# Nanobody swaps against a PadR-like family transcriptional regulator

Target, a transcriptional regulator of the PadR-like family: MSTDLGTAEGMESRELVHFVTQQTRFALINNILQHPEQLPSMYELEELNPSVSEATVYKHVQKLIDAGIVKEVALDDDQRRQGYPWKFYGLTENGREFLDDHNLLAAEETLQQIYKTISDKPEKMVKYENAPRPEDA

Starting nanobody, numbered sequentially along its chain: QVQLVESGGGLVQAGGSLRLSCAASGSTSSMAFFGWYRQAPGKQRDFLAVILSESNINYADSVKGRFTISRDNAKNTAYLQMNSLKVEDTAVYYCAAAKELYSPDFYWGQGTQVTVSS

Computed backbone of the complex, before any changes:
Amino acid sequence: MSTDLGTAEGMESRELVHFVTQQTRFALINNILQHPEQLPSMYELEELNPSVSEATVYKHVQKLIDAGIVKEVALDDDQRRQGYPWKFYGLTENGREFLDDHNLLAAEETLQQIYKTISDKPEKMVKYENAPRPEDA
Amino acid sequence: QVQLVESGGGLVQAGGSLRLSCAASGSTSSMAFFGWYRQAPGKQRDFLAVILSESNINYADSVKGRFTISRDNAKNTAYLQMNSLKVEDTAVYYCAAAKELYSPDFYWGQGTQVTVSS
């Protein structure tokens, strides 16, 4: 009965579910899902989490990267422009599959509709939202 | 803990109107948004409208011009005014809300039946 298939992987899976559903980390995952390109910059993630310090946002994004849920993608050096973002954060294929397998993507469409509805975003937020992302991200 | 209760559903003839309400209880602060959805038998739940504020409203194309979402923050309540109803609008209508815009936890109501007869 060691088809506790899930015990090694289920411990990883159960622990990973607990990990991704931590309040700040799950908010960051949802911020990625709601973004029009599903590739927000760090500034955008910070702006969407005003009750959390910038250092804490950065720390949780890094934790999600280390767990293989989120990836950092960057523009090539020759595409970077002063005053514009060039690093972005998205879900990995494995991260998206994990979230889907555990029914953690159910709010995705609603989050996108809410985000699309916001009409009075700060000018810098609009600038960063519309900045080019890497083509193969 | 927030609870959402929809009301105002019922039977109406095509071309008629209904006004749905969604009251949020269990929170002293206003919801960051309210949304309306519907589900016909055997179909997926469809988005209809969402309101963040009077200047931040979005509608599904299928209901633009016929449905109007509004909210009353003092009552922590959202409304859906449905005009020019069609038989195709027959469904269970659900309200959704959350305390914060980026919250992973949405609250859902139990639904209210709207039946449009020809």

All structures and binding outcomes here are computed, and none has been tested by experiment.

## Step 1: Leu101Phe

It seems that Leu101Phe has little effect on predicted binding, and the starting design remains the baseline. Leu101, in the binder's CDR3, packs against target Ile118. Phenylalanine may preserve that hydrophobic contact, but the variant cannot be placed reliably on the target.

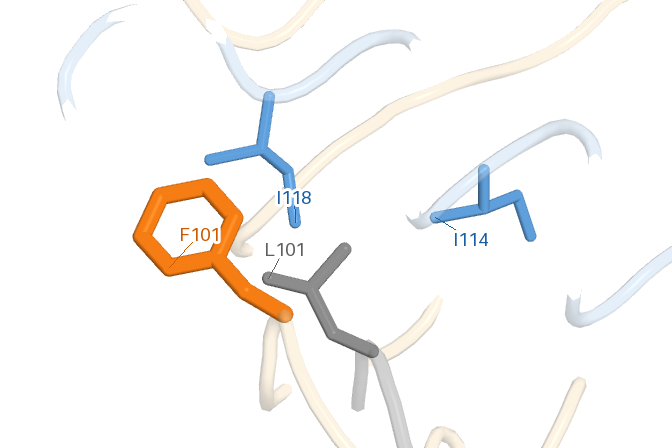
Leu101Phe beside target Ile114 and Ile118, with the old side chain in gray, the new one in orange and target residues in blue. Here and below, any dashes link polar atoms that lie close in one sampled model; the description keeps to bonds found in a majority of the models.

## Step 2: Pro104Leu

The Pro104Leu variant is predicted to bind about as well as the baseline and is not kept. This CDR3 proline only grazes target Asn30, so there may be little contact to lose. Where the leucine would sit is uncertain.

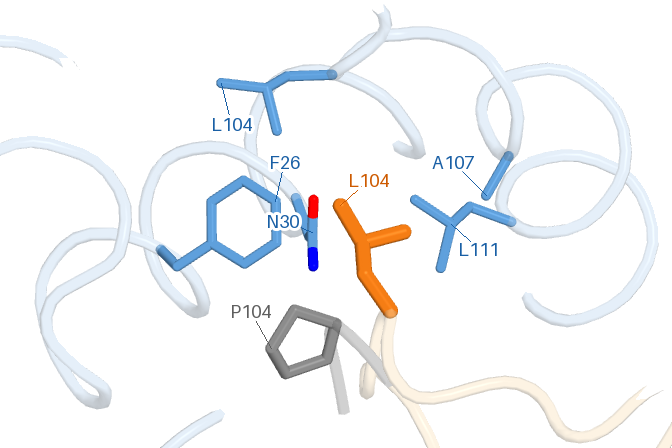
Pro104Leu with target Phe26, Asn30, Leu104, Ala107 and Leu111.

## Step 3: Val50Thr

The expectation is that Val50Thr weakens binding, so valine stays. Val50, in CDR2, lightly touches target Gln113, Ile114 and Thr117. The variant has no dependable pose, but threonine nearly matches valine in shape, which suggests that its hydroxyl is unwelcome here.

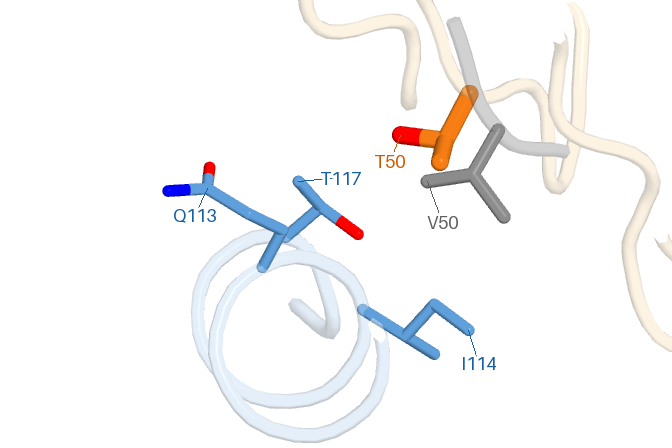
Val50Thr with target Gln113, Ile114 and Thr117.

## Step 4: Asn56His

With Asn56His, the binder is predicted to bind more weakly than the baseline, and the swap is dropped. Asn56, in CDR2, hydrogen-bonds to Ser119 in a target loop. The bulkier imidazole may fit poorly there, although its contacts cannot be assigned.

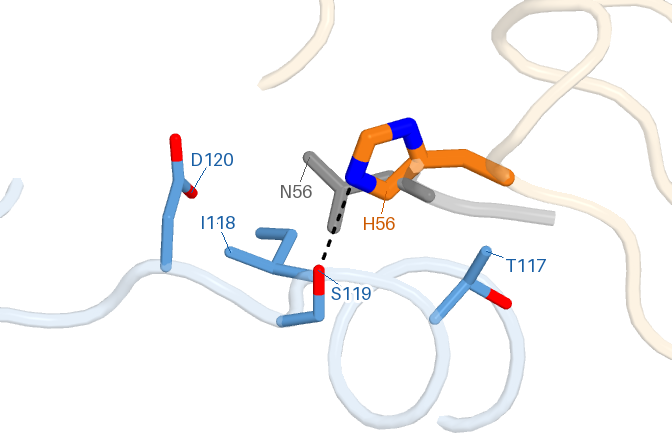
Asn56His with target Thr117, Ile118, Ser119 and Asp120.

## Step 5: Leu101Gly

The Leu101Gly form is expected to grip the target less tightly and is set aside. Glycine has no side chain to pack against target Ile118 and may also loosen CDR3. Both explanations are inferences, since the binding mode is unresolved.

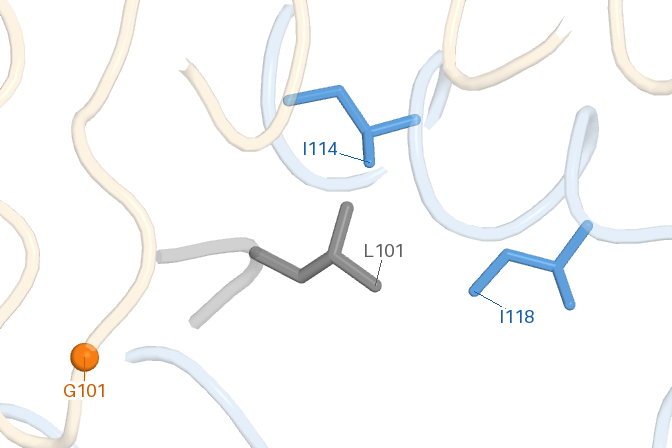
Leu101Gly laid onto the baseline pose, with target Ile114 and Ile118.

## Step 6: Leu52Lys

Introducing Leu52Lys impairs predicted binding, leaving the baseline unchanged. Leu52, in CDR2, rests on target Thr117 and Ile118. No trustworthy pose emerges for the variant, but a flexible, charged side chain is plausibly a poor substitute on this largely nonpolar patch.

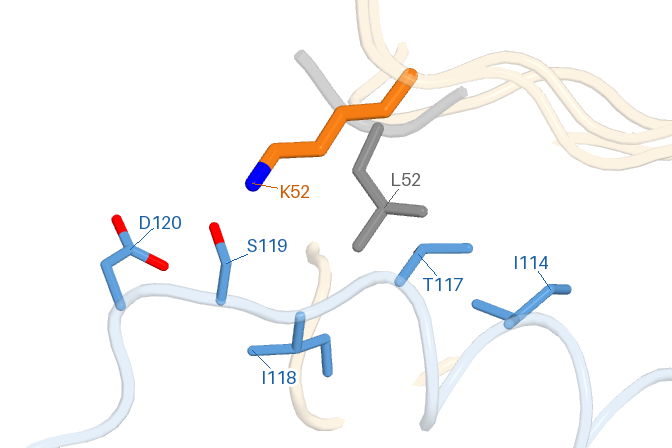
Leu52Lys with target Ile114, Thr117, Ile118, Ser119 and Asp120.

## Step 7: Leu101Arg

Leu101Arg appears highly favorable to predicted binding and becomes the baseline. Arginine retains leucine's packing on target Ile118 and adds a salt bridge to target Asp120. Its aliphatic stem and charged tip suit this pair of loop residues. The charge pairing probably explains the gain, as neither phenylalanine nor glycine can supply it.

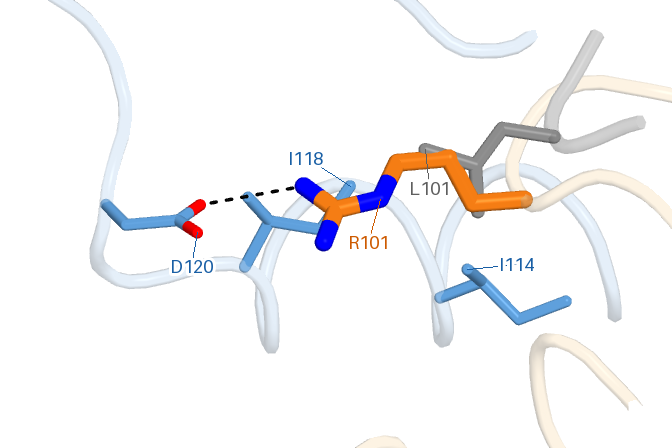
Leu101Arg with target Ile114, Ile118 and Asp120.

## Step 8: Val50Asn

The Val50Asn variant is predicted to bind far worse and is discarded. In the Arg101 baseline, binder Val50 packs against target Thr117. The asparagine variant cannot be positioned with confidence, but the result agrees with Val50Thr in suggesting that this site disfavors polar groups.

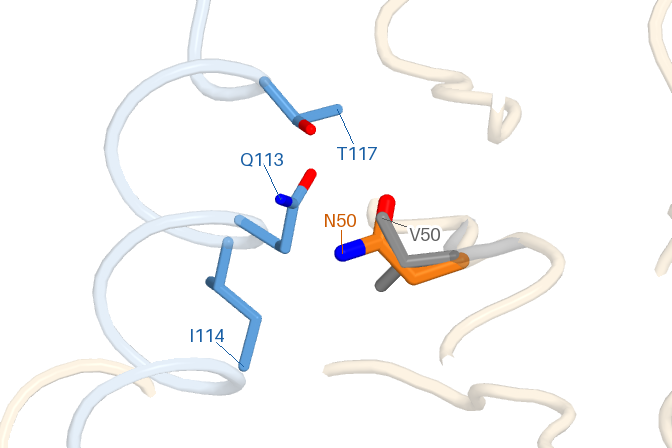
Val50Asn laid onto the baseline pose, with target Gln113, Ile114 and Thr117.

## Step 9: Ser103Gly

Ser103Gly is expected to strengthen binding and joins Arg101 in the baseline. Ser103, in CDR3, makes only slight contact with target Leu111, whereas the Gly103 backbone hydrogen-bonds to target Asn30 and Gln34. Its neighbors gain backbone hydrogen bonds too, binder Arg101 to Gln34 and binder Pro104 to Asn30. Glycine's small size and conformational freedom probably let the loop settle against these helical amide side chains.

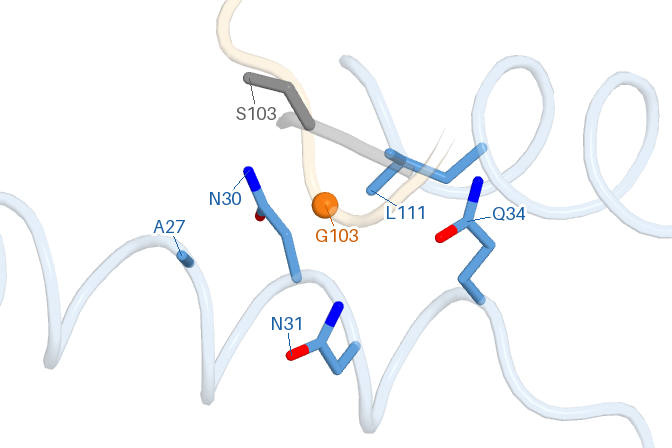
Ser103Gly, with the Ser103 binder laid onto the variant's pose, beside target Ala27, Asn30, Asn31, Gln34 and Leu111.

## Step 10: Phe106Pro

With Phe106Pro, the binder is modelled as binding more strongly than the baseline, and the swap is carried forward. Phe106, in CDR3, packs on target Ala107, Thr110, Leu111 and Ile114. Proline keeps only Ala107, while binder Phe33 in CDR1 gains packing on Thr110. These contacts alone do not explain the improvement. Proline may stiffen the loop in a useful conformation.

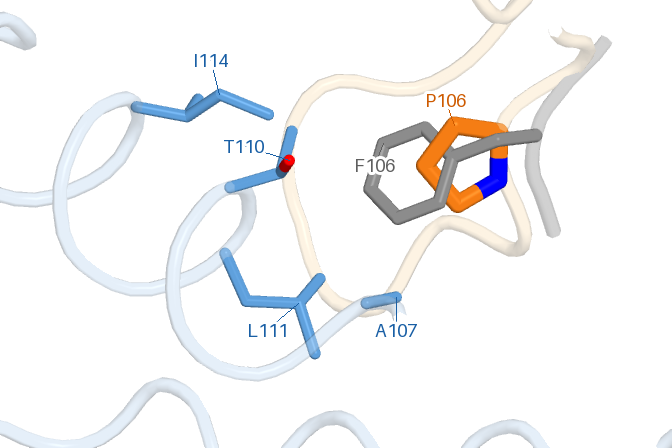
Phe106Pro with target Ala107, Thr110, Leu111 and Ile114.

## Step 11: Val50Asn

On the Arg101/Gly103/Pro106 baseline, the Val50Asn form is again predicted to grip far less tightly, and valine is retained. Asparagine trades valine's packing on target Thr117 for a hydrogen bond to it. Meanwhile, binder Leu52 loses its packing on Thr117, and binder Arg101 loses its backbone hydrogen bond to target Gln34. The new polar contact apparently comes at the cost of the wider fit.

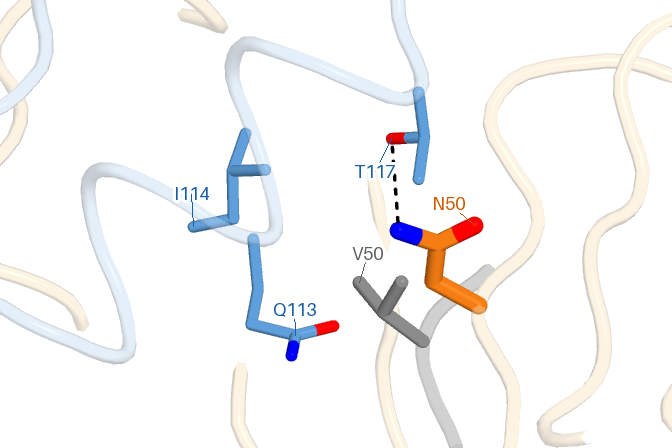
Val50Asn with target Gln113, Ile114 and Thr117.

## Step 12: Pro104Ile

If Pro104Ile is introduced, predicted binding declines, so proline remains. Binder Pro104 now packs on target Leu111 and hydrogen-bonds through its backbone to target Asn30, whereas isoleucine merely brushes both. The ring probably holds the backbone in position. Pro104Leu was neutral before these contacts formed, so proline's value may depend on the surrounding loop.

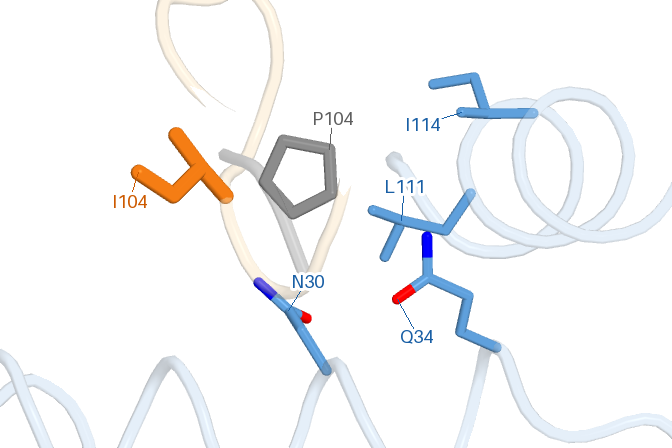
Pro104Ile with target Asn30, Gln34, Leu111 and Ile114.

## Step 13: Asn56Ser

Asn56Ser seems inconsequential for predicted binding and is not adopted. Binder Asn56 hydrogen-bonds to target Ser119 and the backbone of target Thr117, while the shorter serine makes only glancing contact with them. These bonds therefore appear dispensable, and the earlier histidine penalty may reflect bulk more than lost bonding.

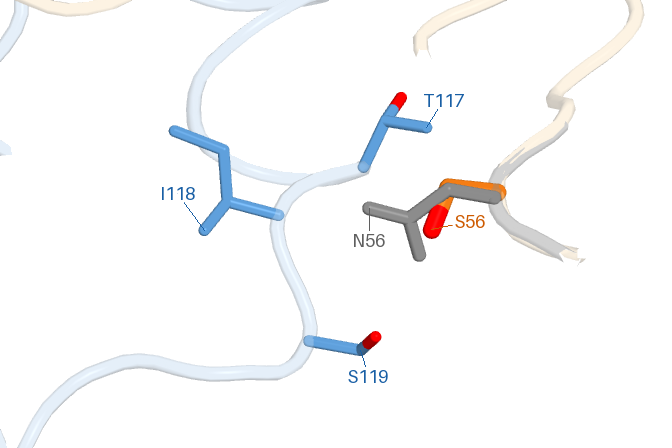
Asn56Ser with target Thr117, Ile118 and Ser119.

## Step 14: Leu52Ile

The Leu52Ile variant is computed to bind about as well, and the baseline keeps leucine. Both isomers pack on target Thr117 and Ile118. The patch seems to accept either branching pattern in an aliphatic side chain of this size.

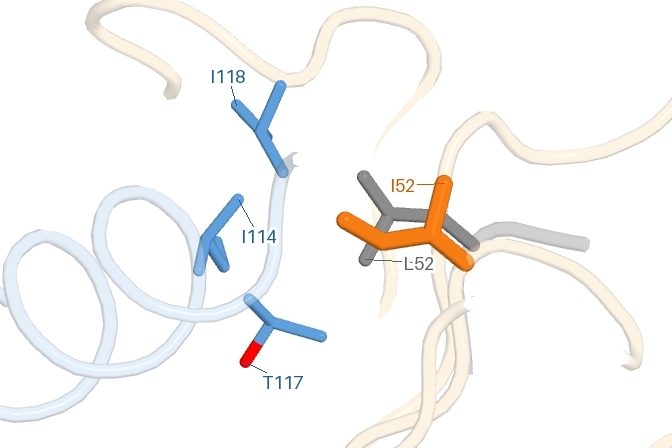
Leu52Ile with target Ile114, Thr117 and Ile118.

## Step 15: Leu52Tyr

The expectation is that Leu52Tyr greatly weakens binding, and it is not kept. The variant lacks a credible pose. Since isoleucine is tolerated and lysine is not, tyrosine is probably too large or too polar to replace leucine against target Thr117 and Ile118.

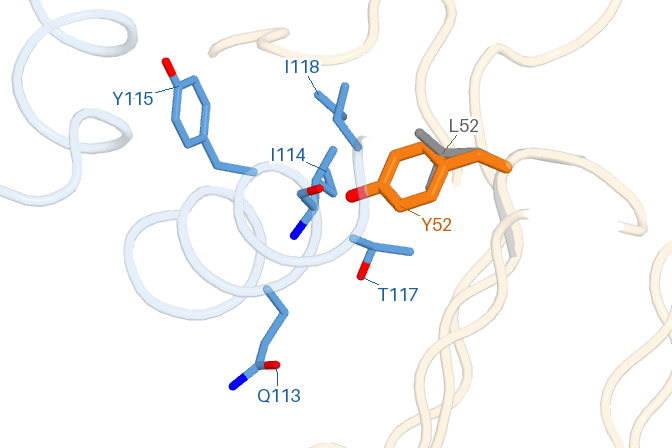
Leu52Tyr laid onto the baseline pose, with target Gln113, Ile114, Tyr115, Thr117 and Ile118.

## The Leu101Arg/Ser103Gly/Phe106Pro design

The best design overall carries Leu101Arg/Ser103Gly/Phe106Pro, all in CDR3. It is predicted to bind far better than the starting nanobody, although confidence in its modelled interface is only moderate.

Final sequence: QVQLVESGGGLVQAGGSLRLSCAASGSTSSMAFFGWYRQAPGKQRDFLAVILSESNINYADSVKGRFTISRDNAKNTAYLQMNSLKVEDTAVYYCAAAKERYGPDPYWGQGTQVTVSS

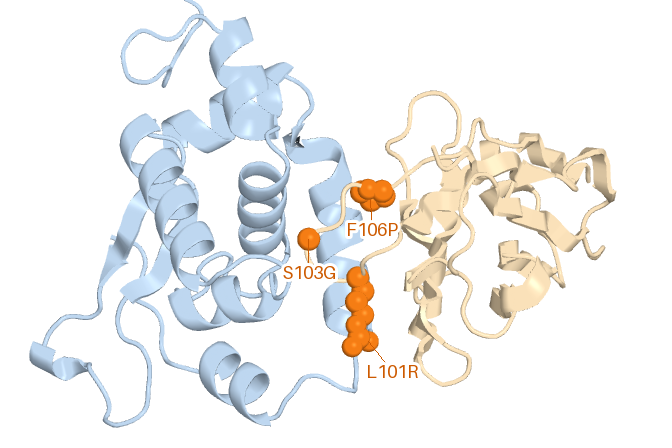
The whole final complex, with the target in pale blue, the binder in pale orange and side chains that differ from the start as orange spheres.

## What the predictions favor against this target

In CDR3, the predictions favor arginine at binder position 101, where it packs on target Ile118 and pairs with Asp120. They favor glycine at 103 and proline at 104, whose backbones meet the target's Asn30/Gln34 patch, and proline over phenylalanine at 106, beside target Ala107.

In CDR2, they favor compact aliphatic side chains around target Thr117 and Ile118: valine at binder position 50 and leucine or isoleucine at 52. Position 56 accepts a small polar residue, either asparagine or serine.

Other contacts come from binder positions that were not varied. Phe33, Tyr37, Phe47 and Asn58 line the target helix from Thr110 to Thr117. Binder Tyr102 packs on target Leu48, Tyr115 and Ile118, and binder Asp105 on target Phe26.

The predictions argue against polar residues at binder position 50, even one that forms a hydrogen bond. They also disfavor lysine or tyrosine at 52, histidine at 56, glycine at 101 and, once CDR3 engages target Asn30, isoleucine at 104.